Client: What is the starting design, and how does it sit on the target?

Consultant: It is a nanobody against a 2Fe-2S ferredoxin-type domain-containing protein from Verrucomicrobiota.

Target: MPKVTIMPGNHVAEVEPGTTLLDAGEHAGVDMEAGCFNCSCGTCVAEVISGMENLEEPTPEELDVLDQWNKDPEKYRLTCCVKVVKGDVTITQGH

Starting nanobody: QVQLVESGGGLVQPGGSLRLSCAASGFTFEYHRMNWYRQVPGQGLEWVTSILPSGGATYADSVKGRFTVSRDNPKSTVSLQMNSLKPEDTGVYYCMAERRSRPGEEHWGQGTQVTVSS

The two are predicted to dock like this:
């Protein structure tokens, strides 16, 4: 099962493939930042420390939002909509 | 190496139509906001339209309702359909790619000439 780690604090959850990073973080007991839950506002942005290849490719909609907030999609993802598909991922929220 | 190549320009009568195309290579096209600009003789460079990765588009007031921008992310192309052309649309049209996360890393094409004249 995919393992999602939320930094700081090393909070870990094992989740089903297809789980969003937001849901995984909440399963790990982290109070995750989110505003819109539909990939439109950018409040849920997180830096991917490792495991970007284990996430779904960004949709054009996610890319629009990341671009609006000056966030590089090669380093940042929107946790409310991006799903883990395999392997392990480590993130840190927003700022 | 990064390339943007515009095509489809030419001579057309007023009221006519043209379709411009811009083919991209050497960078992650789908991550970029794509733009069309034009250089009108005797004036500066003028923004025409922009299109986001999702296809959301904005237009200069002077072209709204006449021009339609589109993109094909799998093929790394952006197109500009220009209808109801006017003599004032004459100029060199440039394709430009940018990402707001990487300011100053703009990529420009060499331009294609559009001439609207009887």
């Amino acid at each position: 099962m995919p393992k999602v780690t939320i930094m700081p604090g090393n909070h870990v959850a094992e989740v089903e493939p297809g789980t969003t990073l937001l849901d995984a973080g909440e399963h790990a007991g982290v109070d995750m930042e989110a505003g819109c839950f539909n990939c439109s506002c950018g409040t849920c942005v997180a830096e991917v420390i490792s495991g970007m290849e284990n996430l779904e490719e960004p949709t054009p909609e996610e890319l629009d939002v990341l671009d609006q907030w000056n966030k590089d999609p090669e380093k940042y993802r929107l946790t409310c909509c991006v799903k883990v598909v395999k392997g392990d991922v480590t993130i840190t929220q927003g700022h | 190496q990064v390339q943007l190549v515009e095509s489809g320009g030419g001579l057309v009568q007023p009221g006519g139509s043209l379709r411009l195309s811009c083919a991209a290579s050497g960078f992650t096209f789908e991550y970029h906001r794509m733009n069309w600009y034009r250089q009108v003789p005797g004036q500066g460079l003028e923004w025409v339209t922009s299109i986001l990765p999702s296809g959301g588009a904005t237009y200069a007031d002077s072209v709204k309702g006449r021009f339609t921008v589109s993109r094909d992310n799998p093929k790394s192309t952006v197109s500009l359909q220009m209808n109801s052309l006017k003599p004032e649309d004459t100029g060199v049209y440039y394709c430009m790619a940018e990402r707001r996360s990487r300011p100053g890393e703009e990529h420009w094409g060499q331009g294609t000439q559009v001439t609207v004249s009887s």

All structures and effects on binding here come from computer prediction, not laboratory measurement. Numbering runs sequentially along each chain, without an antibody scheme.

The site spans target residues 57 to 74, an acidic helical stretch flanked by loops. In the binder's CDR1, Y31 rests on P58, L63 and P73, and R33 pairs with D67. CDR2 lies against P60, L63 and D64, while CDR3 runs from D67 to E74. Each mutant is compared with the template, the best design so far.

Client: Is the mutant with Y31F and R102Y a stronger binder than the start?

Consultant: No, it is predicted to be much weaker. Phenylalanine keeps the ring at binder position 31, but tyrosine lacks the charge with which R102, in CDR3, pairs with target D72 and E74. No reliable binding pose emerges, and the two swaps cannot be judged separately.

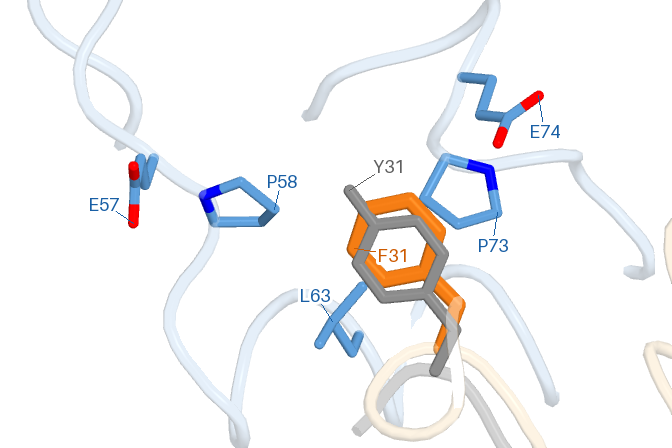
Y31F near target E57, P58, L63, P73 and E74, with the old side chain gray, the new one orange and target residues blue. These views use one predicted model apiece and draw its polar contacts as dashes; the text goes by what most predictions agree on, which may be fewer bonds.

Client: How does R100N alter the interaction?

Consultant: The model leaves it essentially unaltered. This CDR3 arginine hydrogen-bonds to target N70 and the Q68 backbone. Asparagine trades those bonds for one to the D67 backbone and still lies against D67 and N70, so the charge seems dispensable. The template stays.

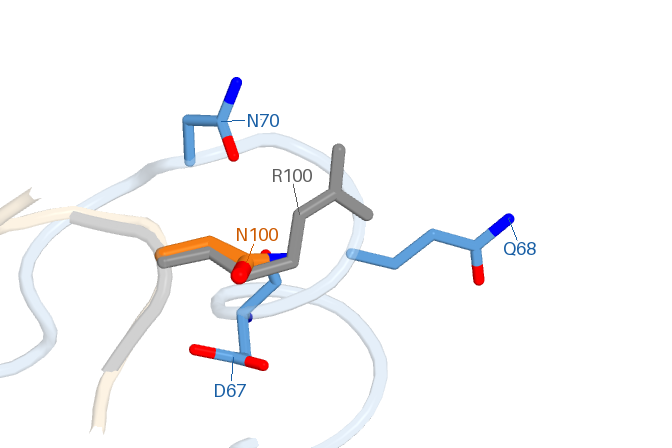
R100N beside target D67, Q68 and N70.

Client: Would E30L tighten or loosen the grip?

Consultant: Tighten it, the prediction says. Glutamate in CDR1 only grazes target L63, whereas leucine settles against both P60 and L63. It probably helps by covering a nonpolar patch and removing a negative charge near an acidic surface. E30L enters the template.

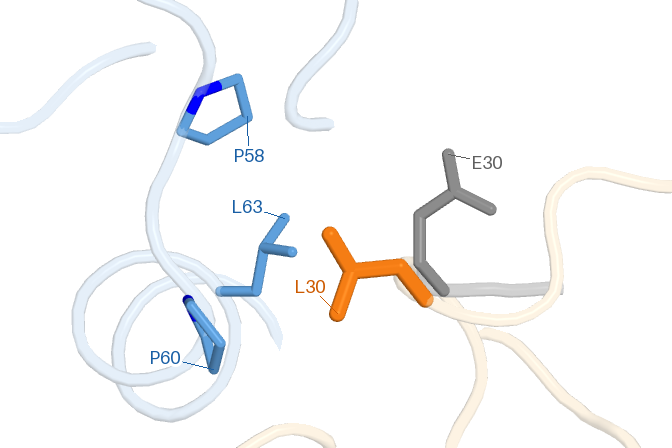
E30L with target P58, P60 and L63.

Client: How does Y31R with S101Y compare with that template?

Consultant: It probably underperforms. R31 gains a salt bridge to target E57 but leaves P58. In CDR3, Y101 spreads across N70 to P73, beyond serine's reach, while binder R99 loses its salt bridges to D72 and E74. The added contacts apparently fail to cover those losses.

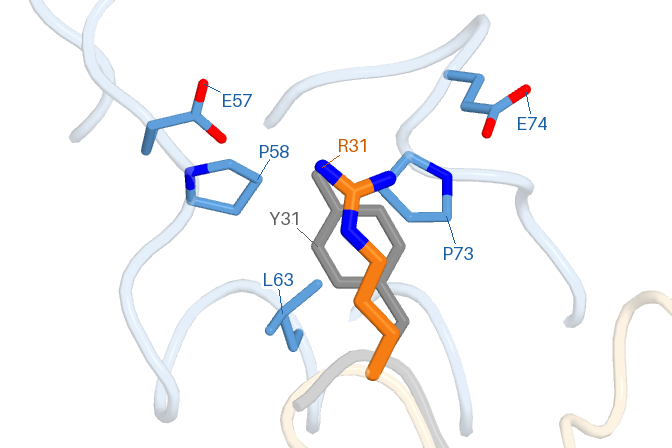
Y31R among target E57, P58, L63, P73 and E74.

Client: Is the G56T and R100D mutant a stronger binder?

Consultant: No, it is modelled as weaker. Threonine in CDR2 merely brushes target D64, where glycine makes no steady contact. D100 loses arginine's hydrogen bond to N70 and puts a negative charge next to D67. Repulsion is the likely cost, though neither swap is isolated.

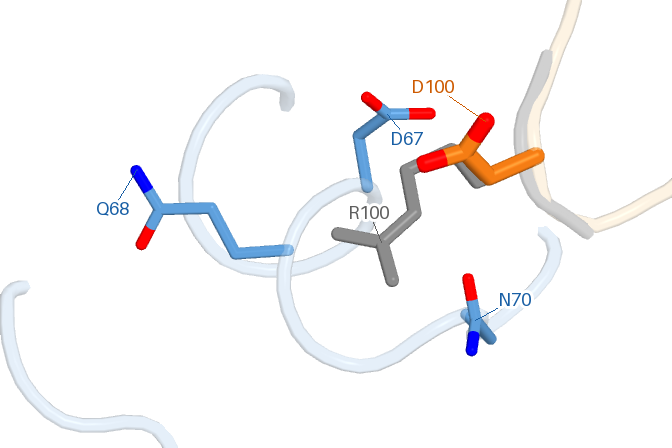
R100D near target D67, Q68 and N70.

Client: What does R100Y do to the interaction?

Consultant: It is predicted to diminish it sharply. Tyrosine keeps the backbone bond to target D67, but stops packing against that residue and loses the hydrogen bond to N70. A rigid ring may fit poorly here, although the contacts hardly explain so large a drop.

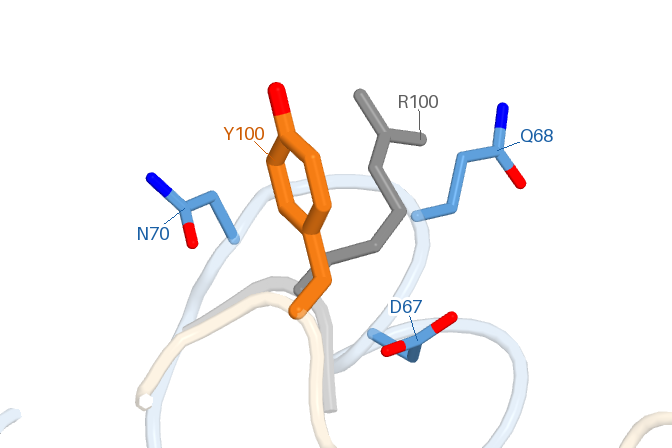
R100Y beside target D67, Q68 and N70.

Client: Would L52R with R100I tighten or loosen the grip?

Consultant: The expected grip is tighter. In CDR2, arginine adds a salt bridge to target D64, which leucine only leans on. I100 gives up arginine's hydrogen bonds and nestles against L63, D67 and P73, while binder S101 now bonds to D67 and K71. Both swaps look chemically suited to their surroundings, and they join the template together, with the credit undivided.

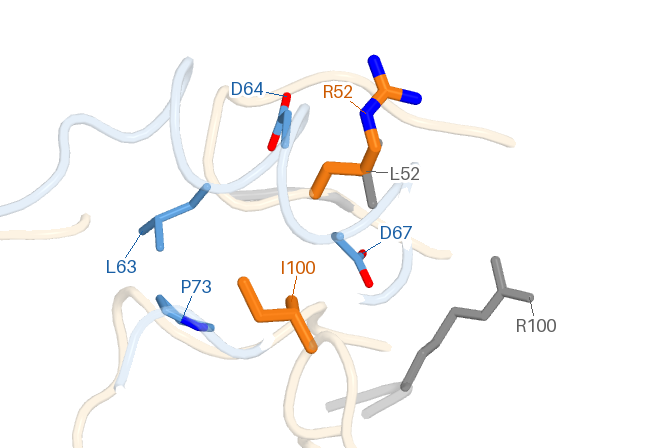
R100I and L52R with target L63, D64, D67 and P73, the old binder laid onto the new pose.

Client: How does P53R measure up?

Consultant: It probably falls far below the template. This CDR2 proline sits on target P60 and L63. Arginine keeps those contacts and adds salt bridges to D64 and D67, yet binder I100 loses L63 and P73. Proline's compact, rigid shape may matter more than extra charge pairs.

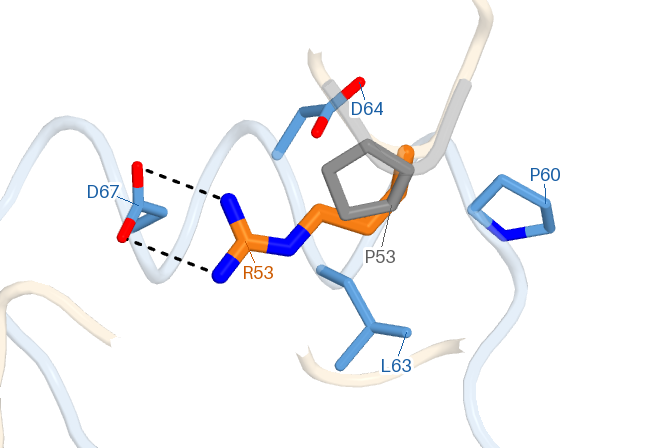
P53R against target P60, L63, D64 and D67.

Client: Does R33Y make a stronger binder?

Consultant: No, the computed binding is weaker. Tyrosine still reaches target D67 from CDR1, but a hydrogen bond and packing replace the salt bridge, and binder S101 slips off N70 and K71. A neutral partner seems to serve this aspartate less well.

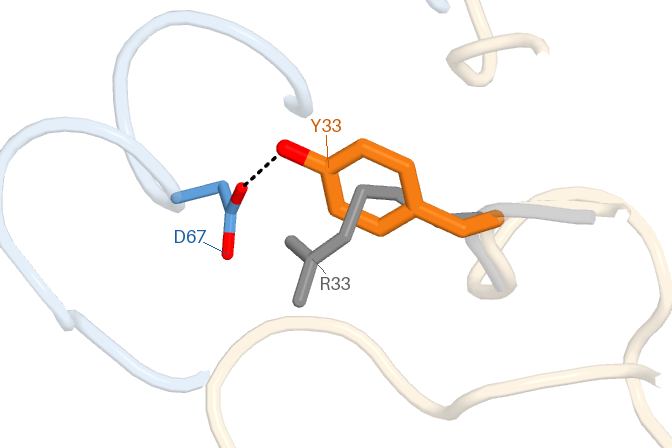
R33Y facing target D67.

Client: How do R52L and P53R together alter the interaction?

Consultant: They greatly diminish it in the model. Restoring leucine removes position 52's salt bridge to target D64. R53 again pairs with D64 and D67, and I100 again loses its nonpolar contacts. Crowding between adjacent arginines is therefore unlikely to be the whole problem with P53R.

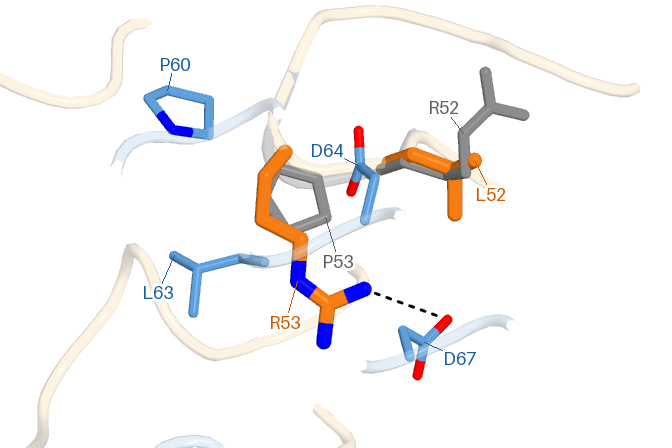
P53R and R52L near target P60, L63, D64 and D67.

Client: Would S54D tighten or loosen the grip?

Consultant: Loosen it considerably, by prediction. This CDR2 serine hydrogen-bonds to target D64 through both backbone and side chain. Aspartate loses both bonds and sets like charges side by side, which plausibly explains the drop. Binder R52 also stops packing against D64.

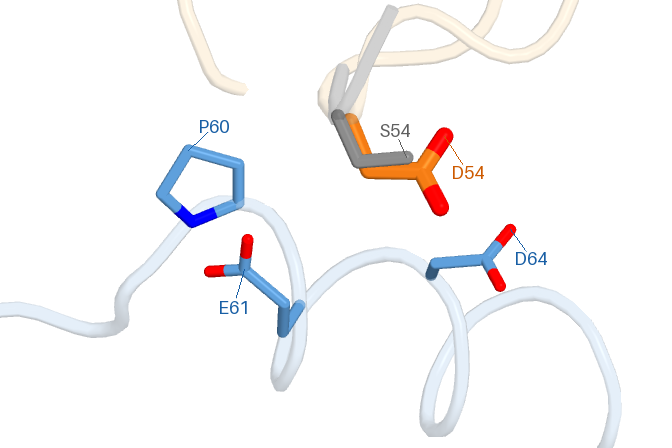
S54D beside target P60, E61 and D64.

Client: How does R102H compare with the template?

Consultant: It probably does much worse. Arginine forms salt bridges with both target D72 and E74. Histidine, shorter and mostly neutral, touches and hydrogen-bonds to D72 alone. This single swap suggests that the acidic loop wants a long, positive side chain.

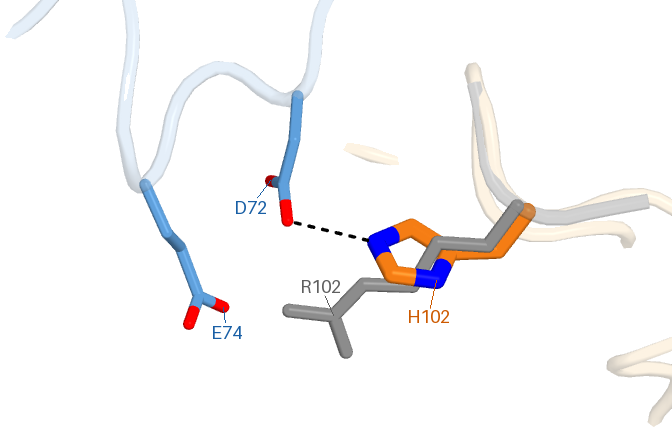
R102H with target D72 and E74.

Client: Is the P53Y and R99K mutant a stronger binder?

Consultant: No, it is expected to be far weaker. Y53 extends beyond proline's contacts to target D64 and D67, while binder Y31 loses P73 and I100 loses L63. In CDR3, lysine keeps arginine's salt bridge to E74 but not the one to D72. Either swap could be responsible.

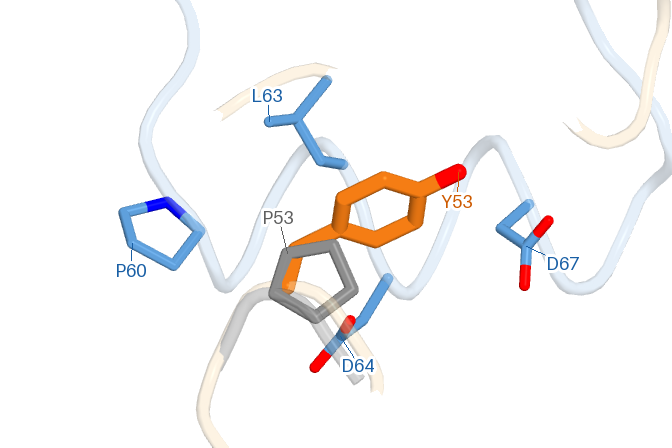
P53Y against target P60, L63, D64 and D67.

Client: What do I100R and R102H do to the interaction?

Consultant: The predicted interaction is diminished. R100 returns to its hydrogen bonds with target D67, Q68 and N70, leaving L63 and P73. H102 only touches D72, with neither salt bridge. The drop is milder than with R102H alone, so arginine at 100 may partly compensate.

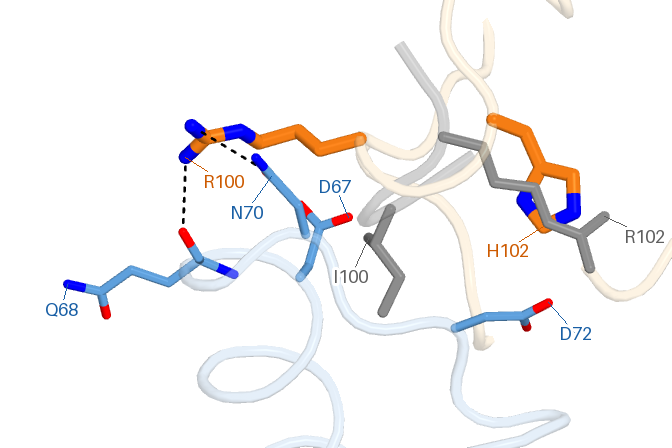
I100R and R102H near target D67, Q68, N70 and D72, the old binder laid onto the new pose.

Client: Would S101G tighten or loosen the grip?

Consultant: Tighten it, according to the model. Serine hydrogen-bonds to target D67 and the K71 backbone, whereas glycine just skims N70, K71 and D72. Binder R52 also switches its salt bridge from D64 to D67. The contacts don't readily explain the gain, but glycine may let CDR3 bend more comfortably. S101G enters the template.

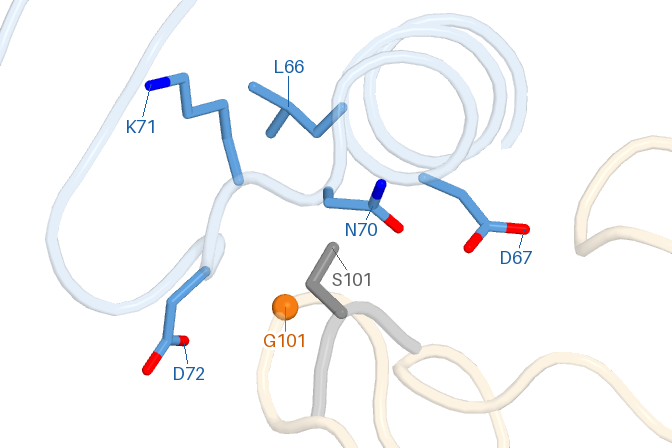
S101G near target L66, D67, N70, K71 and D72.

Client: How does Y31N with R99E compare with that?

Consultant: It probably underperforms by a wide margin, and no convincing pose is found. Asparagine removes a ring that covers target P58, L63 and P73 and hydrogen-bonds to E57. Glutamate reverses the charge that pairs with D72 and E74. Both could plausibly contribute.

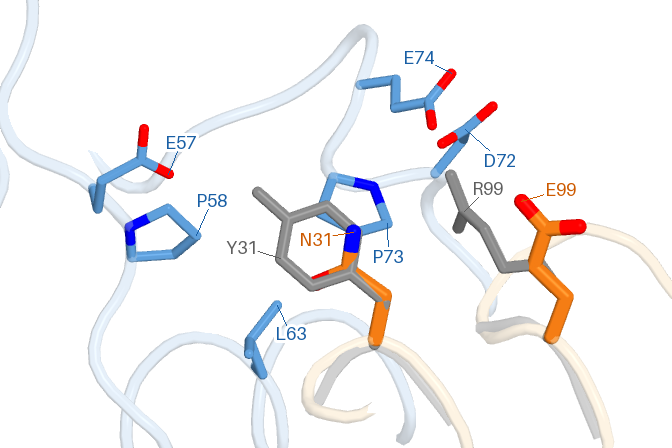
Y31N and R99E with target E57, P58, L63, D72, P73 and E74.

Client: Is the R99Y and G101K mutant a stronger binder?

Consultant: No, its modelled binding is much weaker. Y99 exchanges two salt bridges for a hydrogen bond to target D72 and packing on D72 and P73. K101 touches D72 without forming a salt bridge, and binder R102 loses its own to that residue. Moving the charge along the loop apparently does not preserve the pairing.

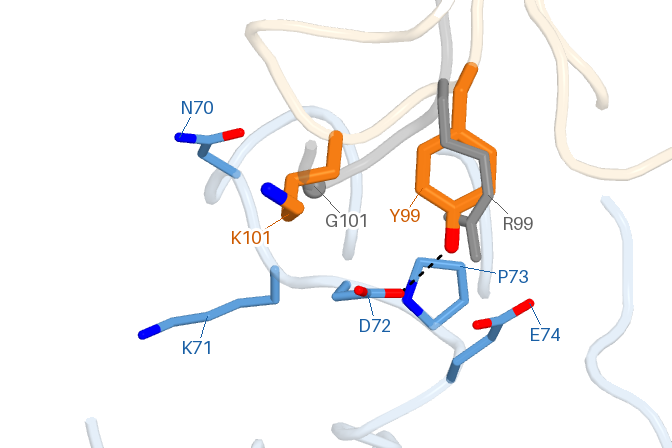
R99Y and G101K along target N70, K71, D72, P73 and E74.

Client: How does G101V alter the interaction?

Consultant: It is computed to diminish it. Valine presses on target N70, K71 and D72 more than glycine does and adds a backbone bond to D67, while binder R52 swings back to D64. As with serine, more contact brings no benefit, suggesting that this position needs room or flexibility.

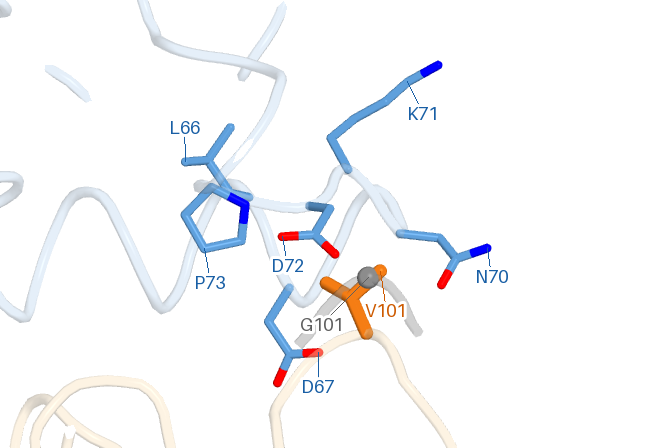
G101V beside target L66, D67, N70, K71, D72 and P73.

Client: Would Y31A with P53N tighten or loosen the grip?

Consultant: It is predicted to loosen it greatly. Alanine scarcely reaches target P73 and gives up tyrosine's contacts with E57, P58 and L63. N53 keeps proline's partners and adds a backbone bond to D64, but binder L30 loses P60. Reduced nonpolar cover is a plausible cause, though the swaps are not separated.

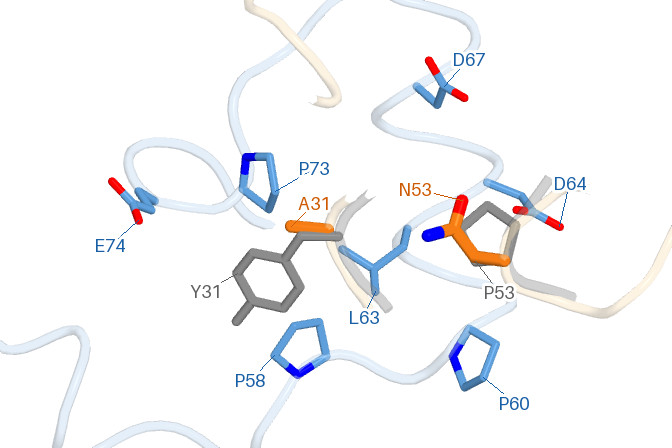
P53N and Y31A with target P58, P60, L63, D64, D67, P73 and E74.

Client: Which design comes out best overall?

Consultant: The one carrying E30L, L52R, R100I and S101G. It is predicted to bind far better than the start, with a confidently modelled interface.

Final nanobody: QVQLVESGGGLVQPGGSLRLSCAASGFTFLYHRMNWYRQVPGQGLEWVTSIRPSGGATYADSVKGRFTVSRDNPKSTVSLQMNSLKPEDTGVYYCMAERIGRPGEEHWGQGTQVTVSS

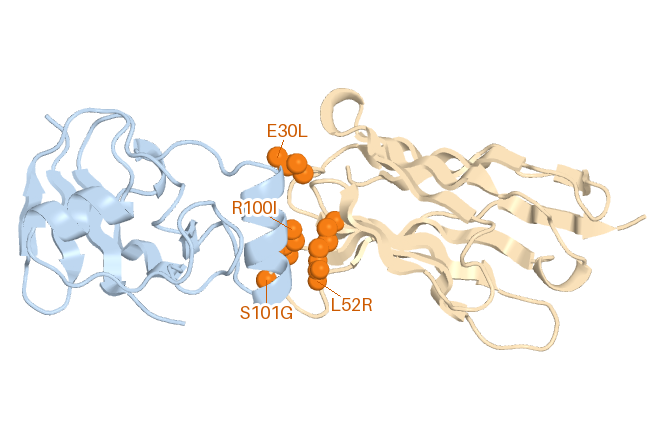
The final complex, with the target pale blue, the binder pale orange and side chains that differ from the start as orange spheres.

Client: So what does this target want from a binder?

Consultant: The predictions favor nonpolar cover combined with well-placed positive charge. Binder L30, Y31, P53 and I100 cover the target's P58, P60, L63, L66 and P73. Arginines at 33 and 52 meet D67, those at 99 and 102 pair with D72 and E74, and S54 hydrogen-bonds to D64. Position 101 does best as glycine. The case for Y31, R52, R99 and I100 is less direct, since they change only alongside other swaps.

The predictions disfavor acidic side chains facing the target's aspartates, neutral replacements for R33 or R102, bulk at 53 or 101, and tyrosine at 100. Extra contacts, even salt bridges, tend not to pay when they come at the expense of the existing fit.